Target, a plasmid stabilization system protein from Actinomycetes: MSWTVWTEEIPAQTVLDMPVDLRRKTANFLRALAIEAGGAINLGRKPPGDAMDDFEVRYSLEVPGEPVIIEYMIMREAKEIRVSVLVWFH

Starting design, an antibody Fv: VH: EVQLVESGGGLIQPGGSLRLSCSASEFNISFSALTWVRQAPGKGLEWVSIIRARGSTYYADSVKGRFSISRDDSRNTLYLQMNSLRAEDTAVYYCARSMFEIDDDTIPAFLSIWGQGTMVTVSS VL: QSALTQPPSASGSPGQSVTISCTGTRSDVENYNYLSWYQQHPGKAPKLIISEVSNRPSGVPARFSGSKSGNRASLTVSGLQTEDEADYYCSSGHFSQGRQVFGTGTKVTVL

The site spans a strand (Thr4 to Thr7), the loop residue Glu8, helical stretches from Glu9 to Leu16 and Arg23 to Arg31, and a patch from Glu77 to Ser84. Antibody residues carry the prefix H: (heavy) or L: (light) and are numbered sequentially along each chain, while unprefixed residues belong to the target.

All structures and outcomes here are computational predictions, untested by experiment. Each mutant is compared with the reference, the best design so far. Initially this is the starting design, which the model cannot place reliably on the target.

## Mutant 1

The substitutions are H:arginine 54 to methionine in CDR-H2 and H:phenylalanine 100 to serine in CDR-H3. Neither original residue has assignable contacts. The mutant is predicted to bind more weakly. It trades away a charge and an aromatic ring, but with the pose still uncertain, no structural explanation is available.

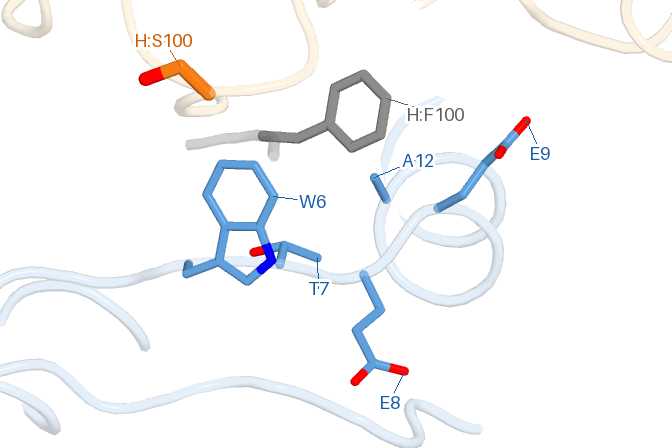
H:phenylalanine 100 to serine beside Trp6 to Glu9 and Ala12, with the old side chain gray, the new one orange and target residues blue. These views use one predicted model apiece and draw its polar contacts as dashes; the text counts only contacts that most of the models share.

## Mutant 2

Within the unplaced CDR-H3, this mutant changes H:phenylalanine 100 to arginine and H:aspartate 104 to leucine. The pair is predicted to be deleterious. Making the loop more positive in this way yields no definite binding mode.

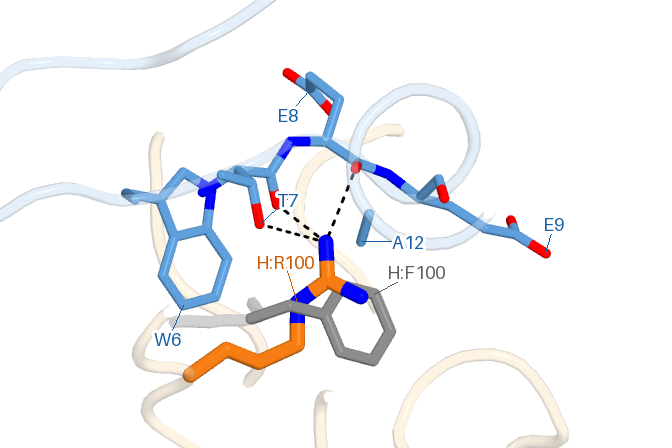
H:phenylalanine 100 to arginine, shown with Trp6 to Glu9 and Ala12.

## Mutant 3

Next come H:isoleucine 102 to lysine and, in CDR-L2, L:asparagine 55 to histidine, again at positions without known partners. Predicted binding is weaker. Lysine puts a charge in place of a hydrophobic side chain, but the complex remains too uncertain to show whether that is responsible.

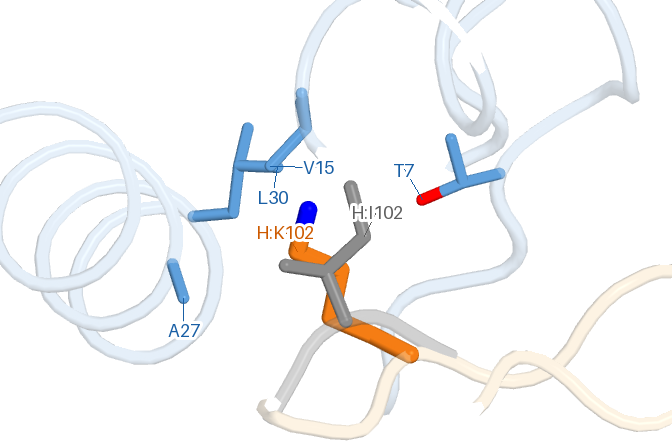
H:isoleucine 102 to lysine near Thr7, Val15, Ala27 and Leu30.

## Mutant 4

H:asparagine 28 to threonine in CDR-H1 accompanies H:aspartate 104 to proline and H:isoleucine 107 to valine in CDR-H3. None has established contacts. The combination is predicted to be neutral. The pose stays unresolved, and the starting design remains the reference.

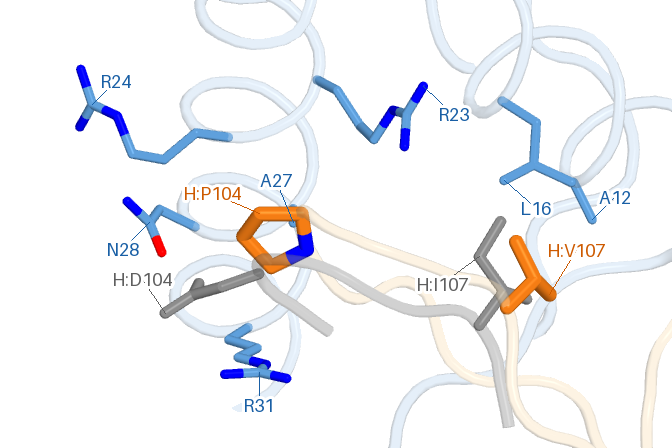
H:aspartate 104 to proline and H:isoleucine 107 to valine, with target residues including Leu16, Arg24 and Ala27.

## Mutant 5

Two residues at opposite ends of CDR-H3, both without defined contacts, change together: H:serine 98 to asparagine and H:serine 112 to threonine. The mutant is predicted to bind much more tightly and becomes the reference.

A credible pose now appears, with H:Thr112 against Trp6 and H:Asn98 just grazing Glu8. Threonine's extra methyl group may suit the indole ring, and either substitution could help organize the loop's base. Their contributions cannot be separated.

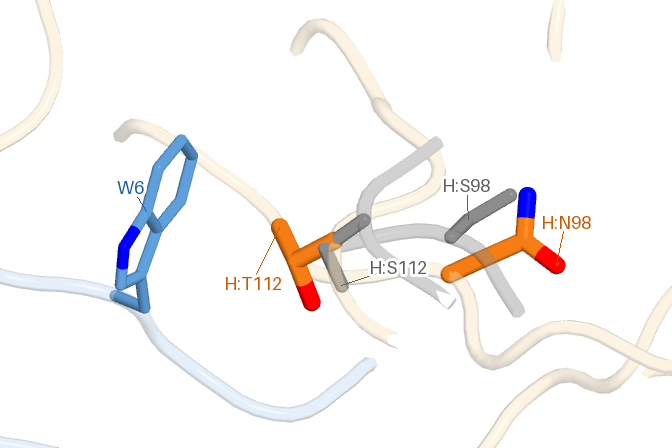
H:serine 112 to threonine and H:serine 98 to asparagine, shown with Trp6.

## Mutant 6

This mutant combines H:phenylalanine 27 to leucine with H:phenylalanine 100 to glycine. H:Phe27 only brushes Glu8, whereas H:Phe100 lies against Thr7, Glu8, Glu9 and Ala12 and forms a backbone-to-backbone hydrogen bond with Thr7.

A large loss of binding is predicted, and the pose becomes unreliable again. Glycine is the likelier cause, since it removes the ring's packing and can loosen the backbone that pairs with Thr7.

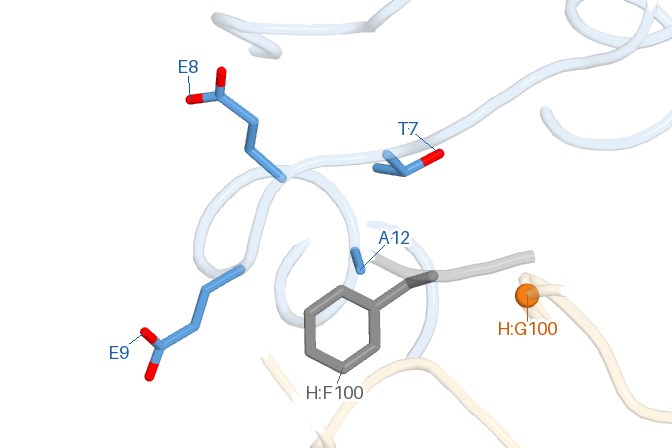
H:phenylalanine 100 to glycine beside Thr7, Glu8, Glu9 and Ala12.

## Mutant 7

Here H:phenylalanine 100 to tyrosine alters the ring lying over Thr7 to Glu9 and Ala12. It comes with H:aspartate 103 to leucine, at a position lacking any consistent contact. The pair is predicted to be strongly beneficial and is carried forward.

H:Tyr100 retains the Thr7 backbone bond and most of the packing, and adds a hydrogen bond to Glu9. H:Leu103 skims Arg23 and Ala27. Nearby, H:Ile102 gains Leu30 and H:Ile107 gains Val15, while L:Ser58 bonds to the Ala78 backbone. These gains apparently outweigh lost polar links to Glu8 and Arg31. Tyrosine's hydroxyl suits a carboxylate partner, though leucine may share the credit.

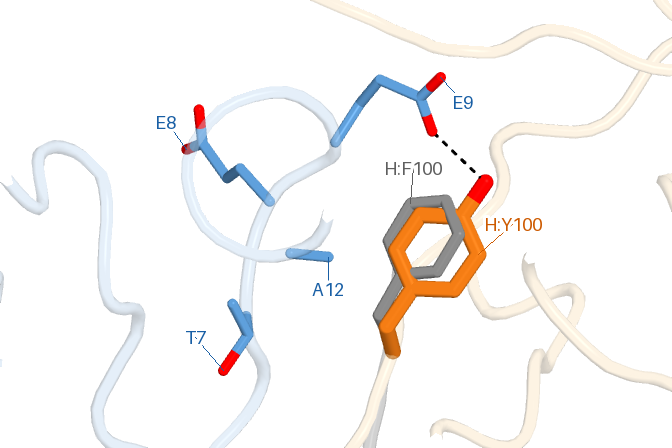
H:phenylalanine 100 to tyrosine beside Thr7, Glu8, Glu9 and Ala12.

## Mutant 8

The substitutions are H:leucine 103 to isoleucine, at the light contact with Arg23 and Ala27, and H:phenylalanine 110 to proline, which replaces a ring resting on Trp6. Binding is predicted to be far weaker.

H:Ile103 grazes Ala27 and Arg31. H:Pro110 still meets Trp6, but L:Leu48 loses that contact, and H:Ile102 and H:Ala33 leave Ala12 and Glu9, respectively. Proline's smaller surface and constrained backbone may disturb the cluster around Trp6.

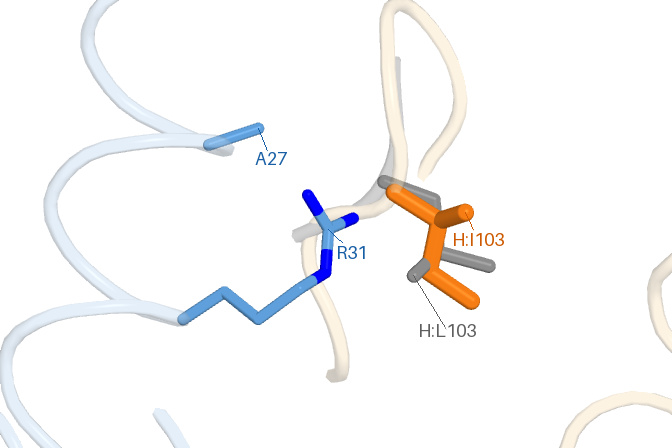
H:leucine 103 to isoleucine near Ala27 and Arg31.

## Mutant 9

Three positions change: H:arginine 52 to lysine, H:phenylalanine 110 to tyrosine and L:serine 58 to arginine. In the reference, H:Arg52 forms a salt bridge with Glu9, H:Phe110 contacts Trp6, and L:Ser58 sits against Ala78 and Lys79, bonding to the Ala78 backbone. The set is predicted to be strongly deleterious.

H:Tyr110 keeps Trp6, but H:Lys52 touches Glu9 without a salt bridge, and H:Tyr100 loses its Glu9 bond too. L:Arg58 gives up the backbone bond and brings positive charge near Lys79. Both poorer pairing and repulsion plausibly contribute.

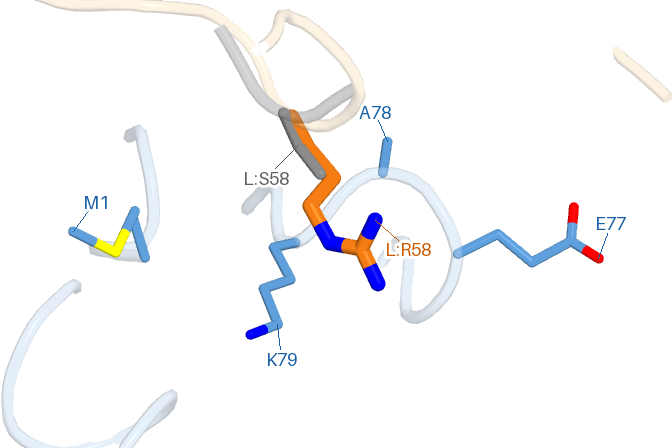
L:serine 58 to arginine near Glu77, Ala78 and Lys79.

## Mutant 10

H:tyrosine 100 to methionine replaces the ring bonded to Glu9, and H:threonine 106 to glutamine changes a residue that just reaches Arg23. Predicted affinity falls sharply.

H:Met100 preserves backbone bonding to Thr7 and still lies against Glu8, Glu9 and Ala12, but the Glu9 hydrogen bond disappears. H:Gln106 finds no lasting partner, and H:Ile102 loses Ala12. A flexible hydrophobic chain seems a poor replacement for a rigid ring with a polar tip.

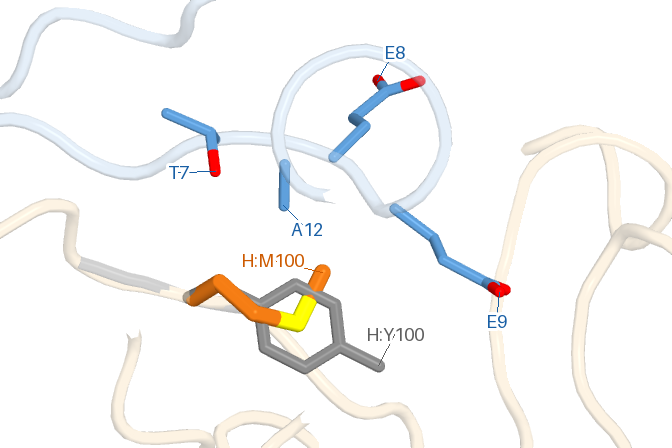
H:tyrosine 100 to methionine beside Thr7, Glu8, Glu9 and Ala12.

## Mutant 11

This mutant carries H:tyrosine 100 to arginine, L:proline 57 to histidine and L:phenylalanine 95 to leucine. H:Tyr100 bonds to Thr7 and Glu9, L:Pro57 brushes Thr4, and L:Phe95 in CDR-L3 covers Glu9, Ala12, Gln13 and Leu16.

It is predicted to bind much more weakly, with no dependable pose. Arginine might seem suited to Glu8 and Glu9, yet both mutants with H:Arg100 fare poorly. Ring shape may matter more here than charge, although neither tests arginine alone.

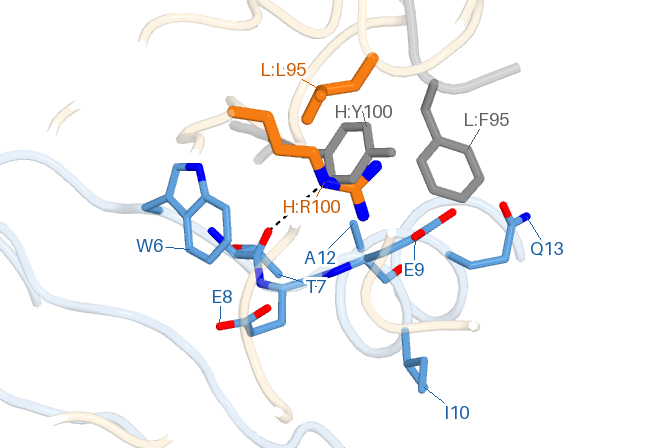
H:tyrosine 100 to arginine and L:phenylalanine 95 to leucine, with Trp6 to Ile10, Ala12 and Gln13.

## Mutant 12

H:leucine 103 to aspartate restores the starting residue near Arg23 and Ala27. It is joined by H:phenylalanine 110 to tyrosine at Trp6 and L:phenylalanine 95 to serine on the Glu9 to Leu16 helix. The combination is predicted to be highly deleterious.

H:Asp103 skims Ala27 and Arg31, and H:Tyr110 stays on Trp6, but L:Ser95 makes no stable contact. Serine is probably too short to cover the helix. H:Ile107 also loses Val15, and L:Ser58 leaves Ala78.

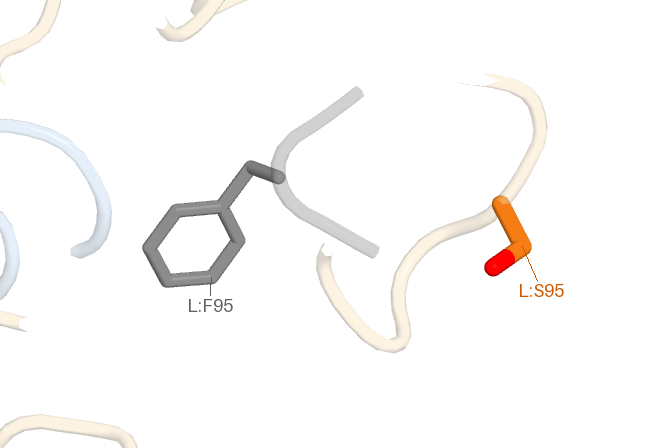
L:phenylalanine 95 to serine, with the old binder laid onto the new pose and no target residue close enough to draw.

## Mutant 13

Both substitutions are in the light chain: L:serine 51 to phenylalanine, a framework position just touching Trp6, and L:serine 58 to valine, at the bond to Ala78. Much weaker binding is predicted.

L:Phe51 adds packing on Thr4 and Trp6. L:Val58 stays against Ala78 and Lys79 but loses the hydrogen bond, and H:Ile107 slips off Val15. The lost hydroxyl, or crowding around Trp6, may outweigh the added hydrophobic contact.

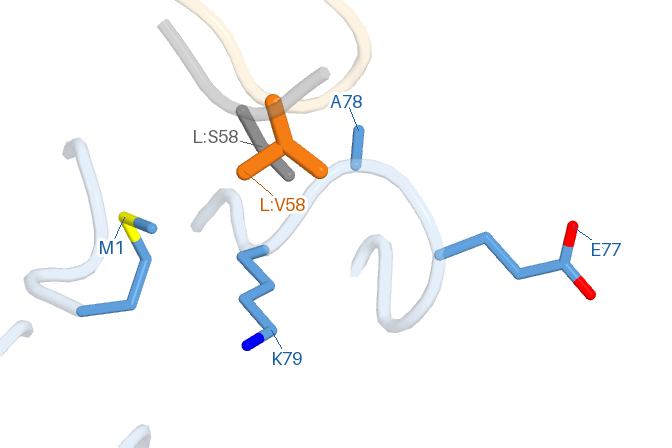
L:serine 58 to valine near Glu77, Ala78 and Lys79.

## Mutant 14

H:serine 32 to tyrosine enlarges a residue at the edge of Glu9, while H:methionine 99 to leucine reshapes one lying against Trp6, Thr7, Glu8 and Arg82. The mutant is predicted to bind more weakly.

H:Tyr32 packs against Glu8 and hydrogen bonds to it, but H:Leu99 misses Thr7 and H:Ala33 loses Glu9. Unbranched methionine may fit this surface better, or tyrosine may displace its neighbor.

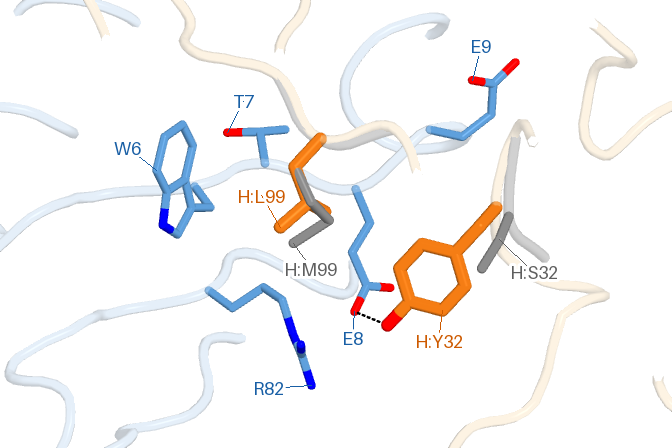
H:methionine 99 to leucine and H:serine 32 to tyrosine, with Trp6 to Glu9 and Arg82.

## Mutant 15

The substitutions are H:phenylalanine 31 to tyrosine, H:isoleucine 102 to phenylalanine and H:isoleucine 107 to tyrosine. H:Phe31 grazes Glu9 and Ile10. H:Ile102 nestles among Thr7, Ala12, Val15, Ala27 and Leu30, and H:Ile107 contacts Ala12, Val15 and Leu16.

The predicted effect is severely deleterious, and the model can no longer place the antibody. The hydrophobic surface between the helices probably lacks room for these larger rings.

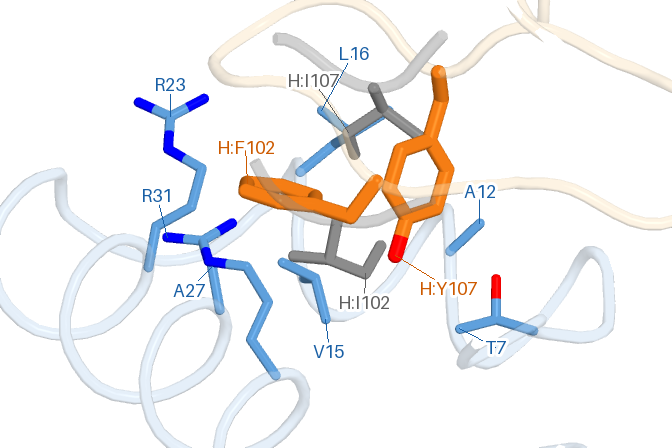
H:isoleucine 102 to phenylalanine and H:isoleucine 107 to tyrosine, with target residues including Ala12, Val15, Leu16 and Ala27.

## Mutant 16

This mutant combines H:phenylalanine 31 to arginine, H:glutamate 101 to histidine and H:aspartate 104 to proline. H:Phe31 lightly touches Glu9 and Ile10, H:Glu101 rests on Trp6, and H:Asp104 lies against Arg24. It is predicted to bind more tightly and becomes the reference.

H:Arg31 packs against Ile10. H:His101 keeps Trp6 and adds a hydrogen bond to the Val5 backbone, and H:Pro104 reaches both Arg24 and Ala27. H:Ile107 loses Ala12 and L:Ser58 loses Lys79. Histidine may secure the strand while proline stiffens the loop, but proline's earlier appearance in a neutral, unplaced mutant leaves its role open.

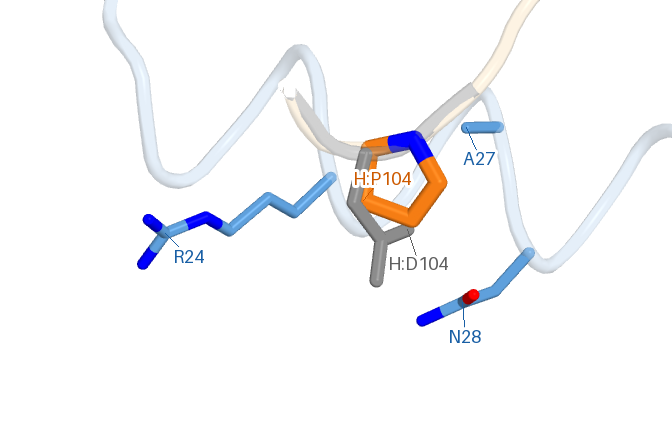
H:aspartate 104 to proline beside Arg24, Ala27 and Asn28.

## Mutant 17

H:isoleucine 102 to valine shortens the side chain between the helices, and L:phenylalanine 95 to leucine replaces the ring over Glu9, Ala12, Gln13 and Leu16. The pair is predicted to be neutral, so the reference stands.

Both new residues keep their predecessors' partners, and H:Arg52 gains a hydrogen bond to Gln13. Somewhat smaller hydrophobic side chains apparently suffice.

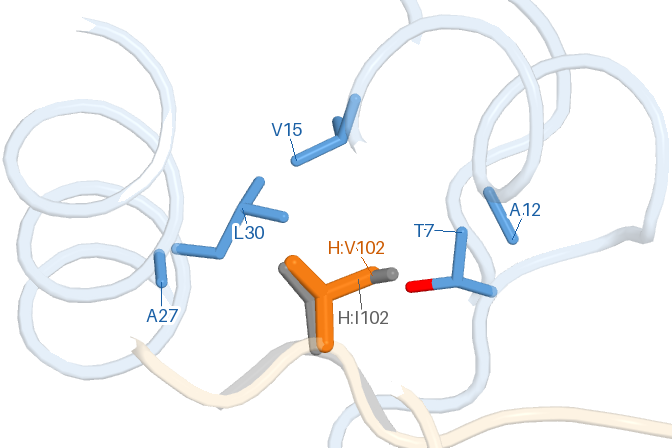
H:isoleucine 102 to valine among Thr7, Ala12, Val15, Ala27 and Leu30.

## Mutant 18

L:phenylalanine 95 to leucine, on the same helix face, is now paired with H:leucine 34 to methionine, which has no persistent target contact. Predicted binding is essentially unchanged, and neither substitution is kept.

H:Met34 stays off the target, while L:Leu95 holds Glu9, Ala12 and Leu16 but not Gln13. H:Arg52 again bonds to Gln13, and L:Glu52 loses its salt bridge with Arg31. Leucine's repeated tolerance suggests that it is not the main problem in mutant 11.

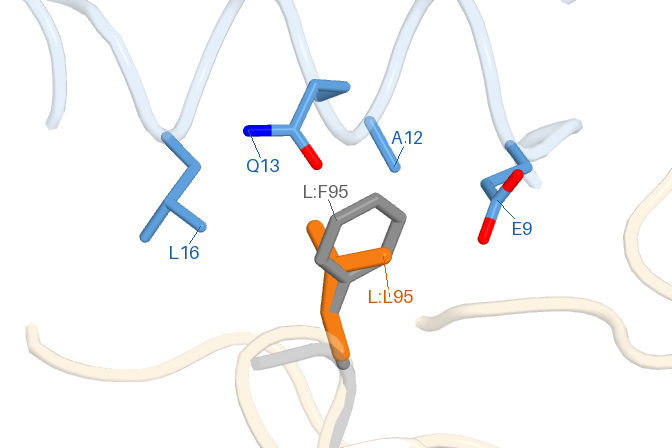
L:phenylalanine 95 to leucine beside Glu9, Ala12, Gln13 and Leu16.

## What the predictions favor

Mutant 16 is the best design overall, with a well-defined modelled interface and much tighter predicted binding than the start. It carries H:Arg31, H:Asn98, H:Tyr100, H:His101, H:Leu103, H:Pro104 and H:Thr112.

Final sequence: VH: EVQLVESGGGLIQPGGSLRLSCSASEFNISRSALTWVRQAPGKGLEWVSIIRARGSTYYADSVKGRFSISRDDSRNTLYLQMNSLRAEDTAVYYCARNMYHILPDTIPAFLTIWGQGTMVTVSS VL: QSALTQPPSASGSPGQSVTISCTGTRSDVENYNYLSWYQQHPGKAPKLIISEVSNRPSGVPARFSGSKSGNRASLTVSGLQTEDEADYYCSSGHFSQGRQVFGTGTKVTVL

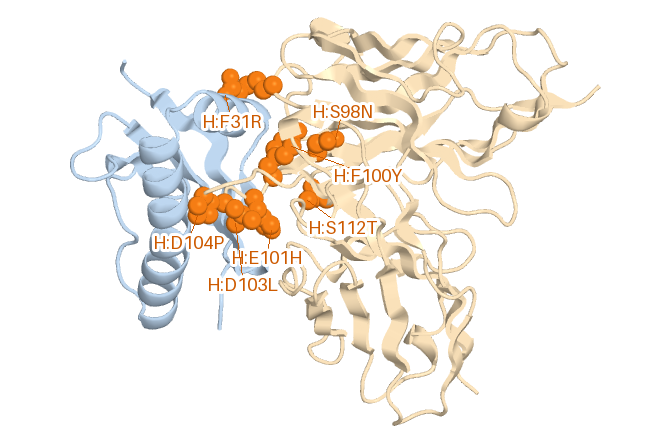
The final complex, with the target pale blue, the binder pale orange and side chains that differ from the start as orange spheres.

The predictions favor a CDR-H3 that follows the target's strand and reaches between its helices. Tyrosine at H:100 combines backbone pairing to Thr7 with a hydrogen bond to Glu9, which also takes a salt bridge from H:Arg52. Trp6 is best surrounded by H:Met99, H:His101, H:Phe110, H:Thr112 and L:Leu48.

The helices favor compact aliphatic side chains, namely isoleucine or valine at H:102 and isoleucine at H:107, with phenylalanine or leucine at L:95. At the edges, H:Asp105 pairs with Arg24, L:Glu52 pairs with Arg31, and a small serine at L:58 suits Ala78.

Because substitutions are tested in groups, the cautions are inferences. The predictions argue against removing the ring at H:100, putting bulky aromatics at H:102 and H:107, replacing H:Phe110 with proline or tyrosine, shrinking L:95 to serine, and placing positive charge beside Lys79.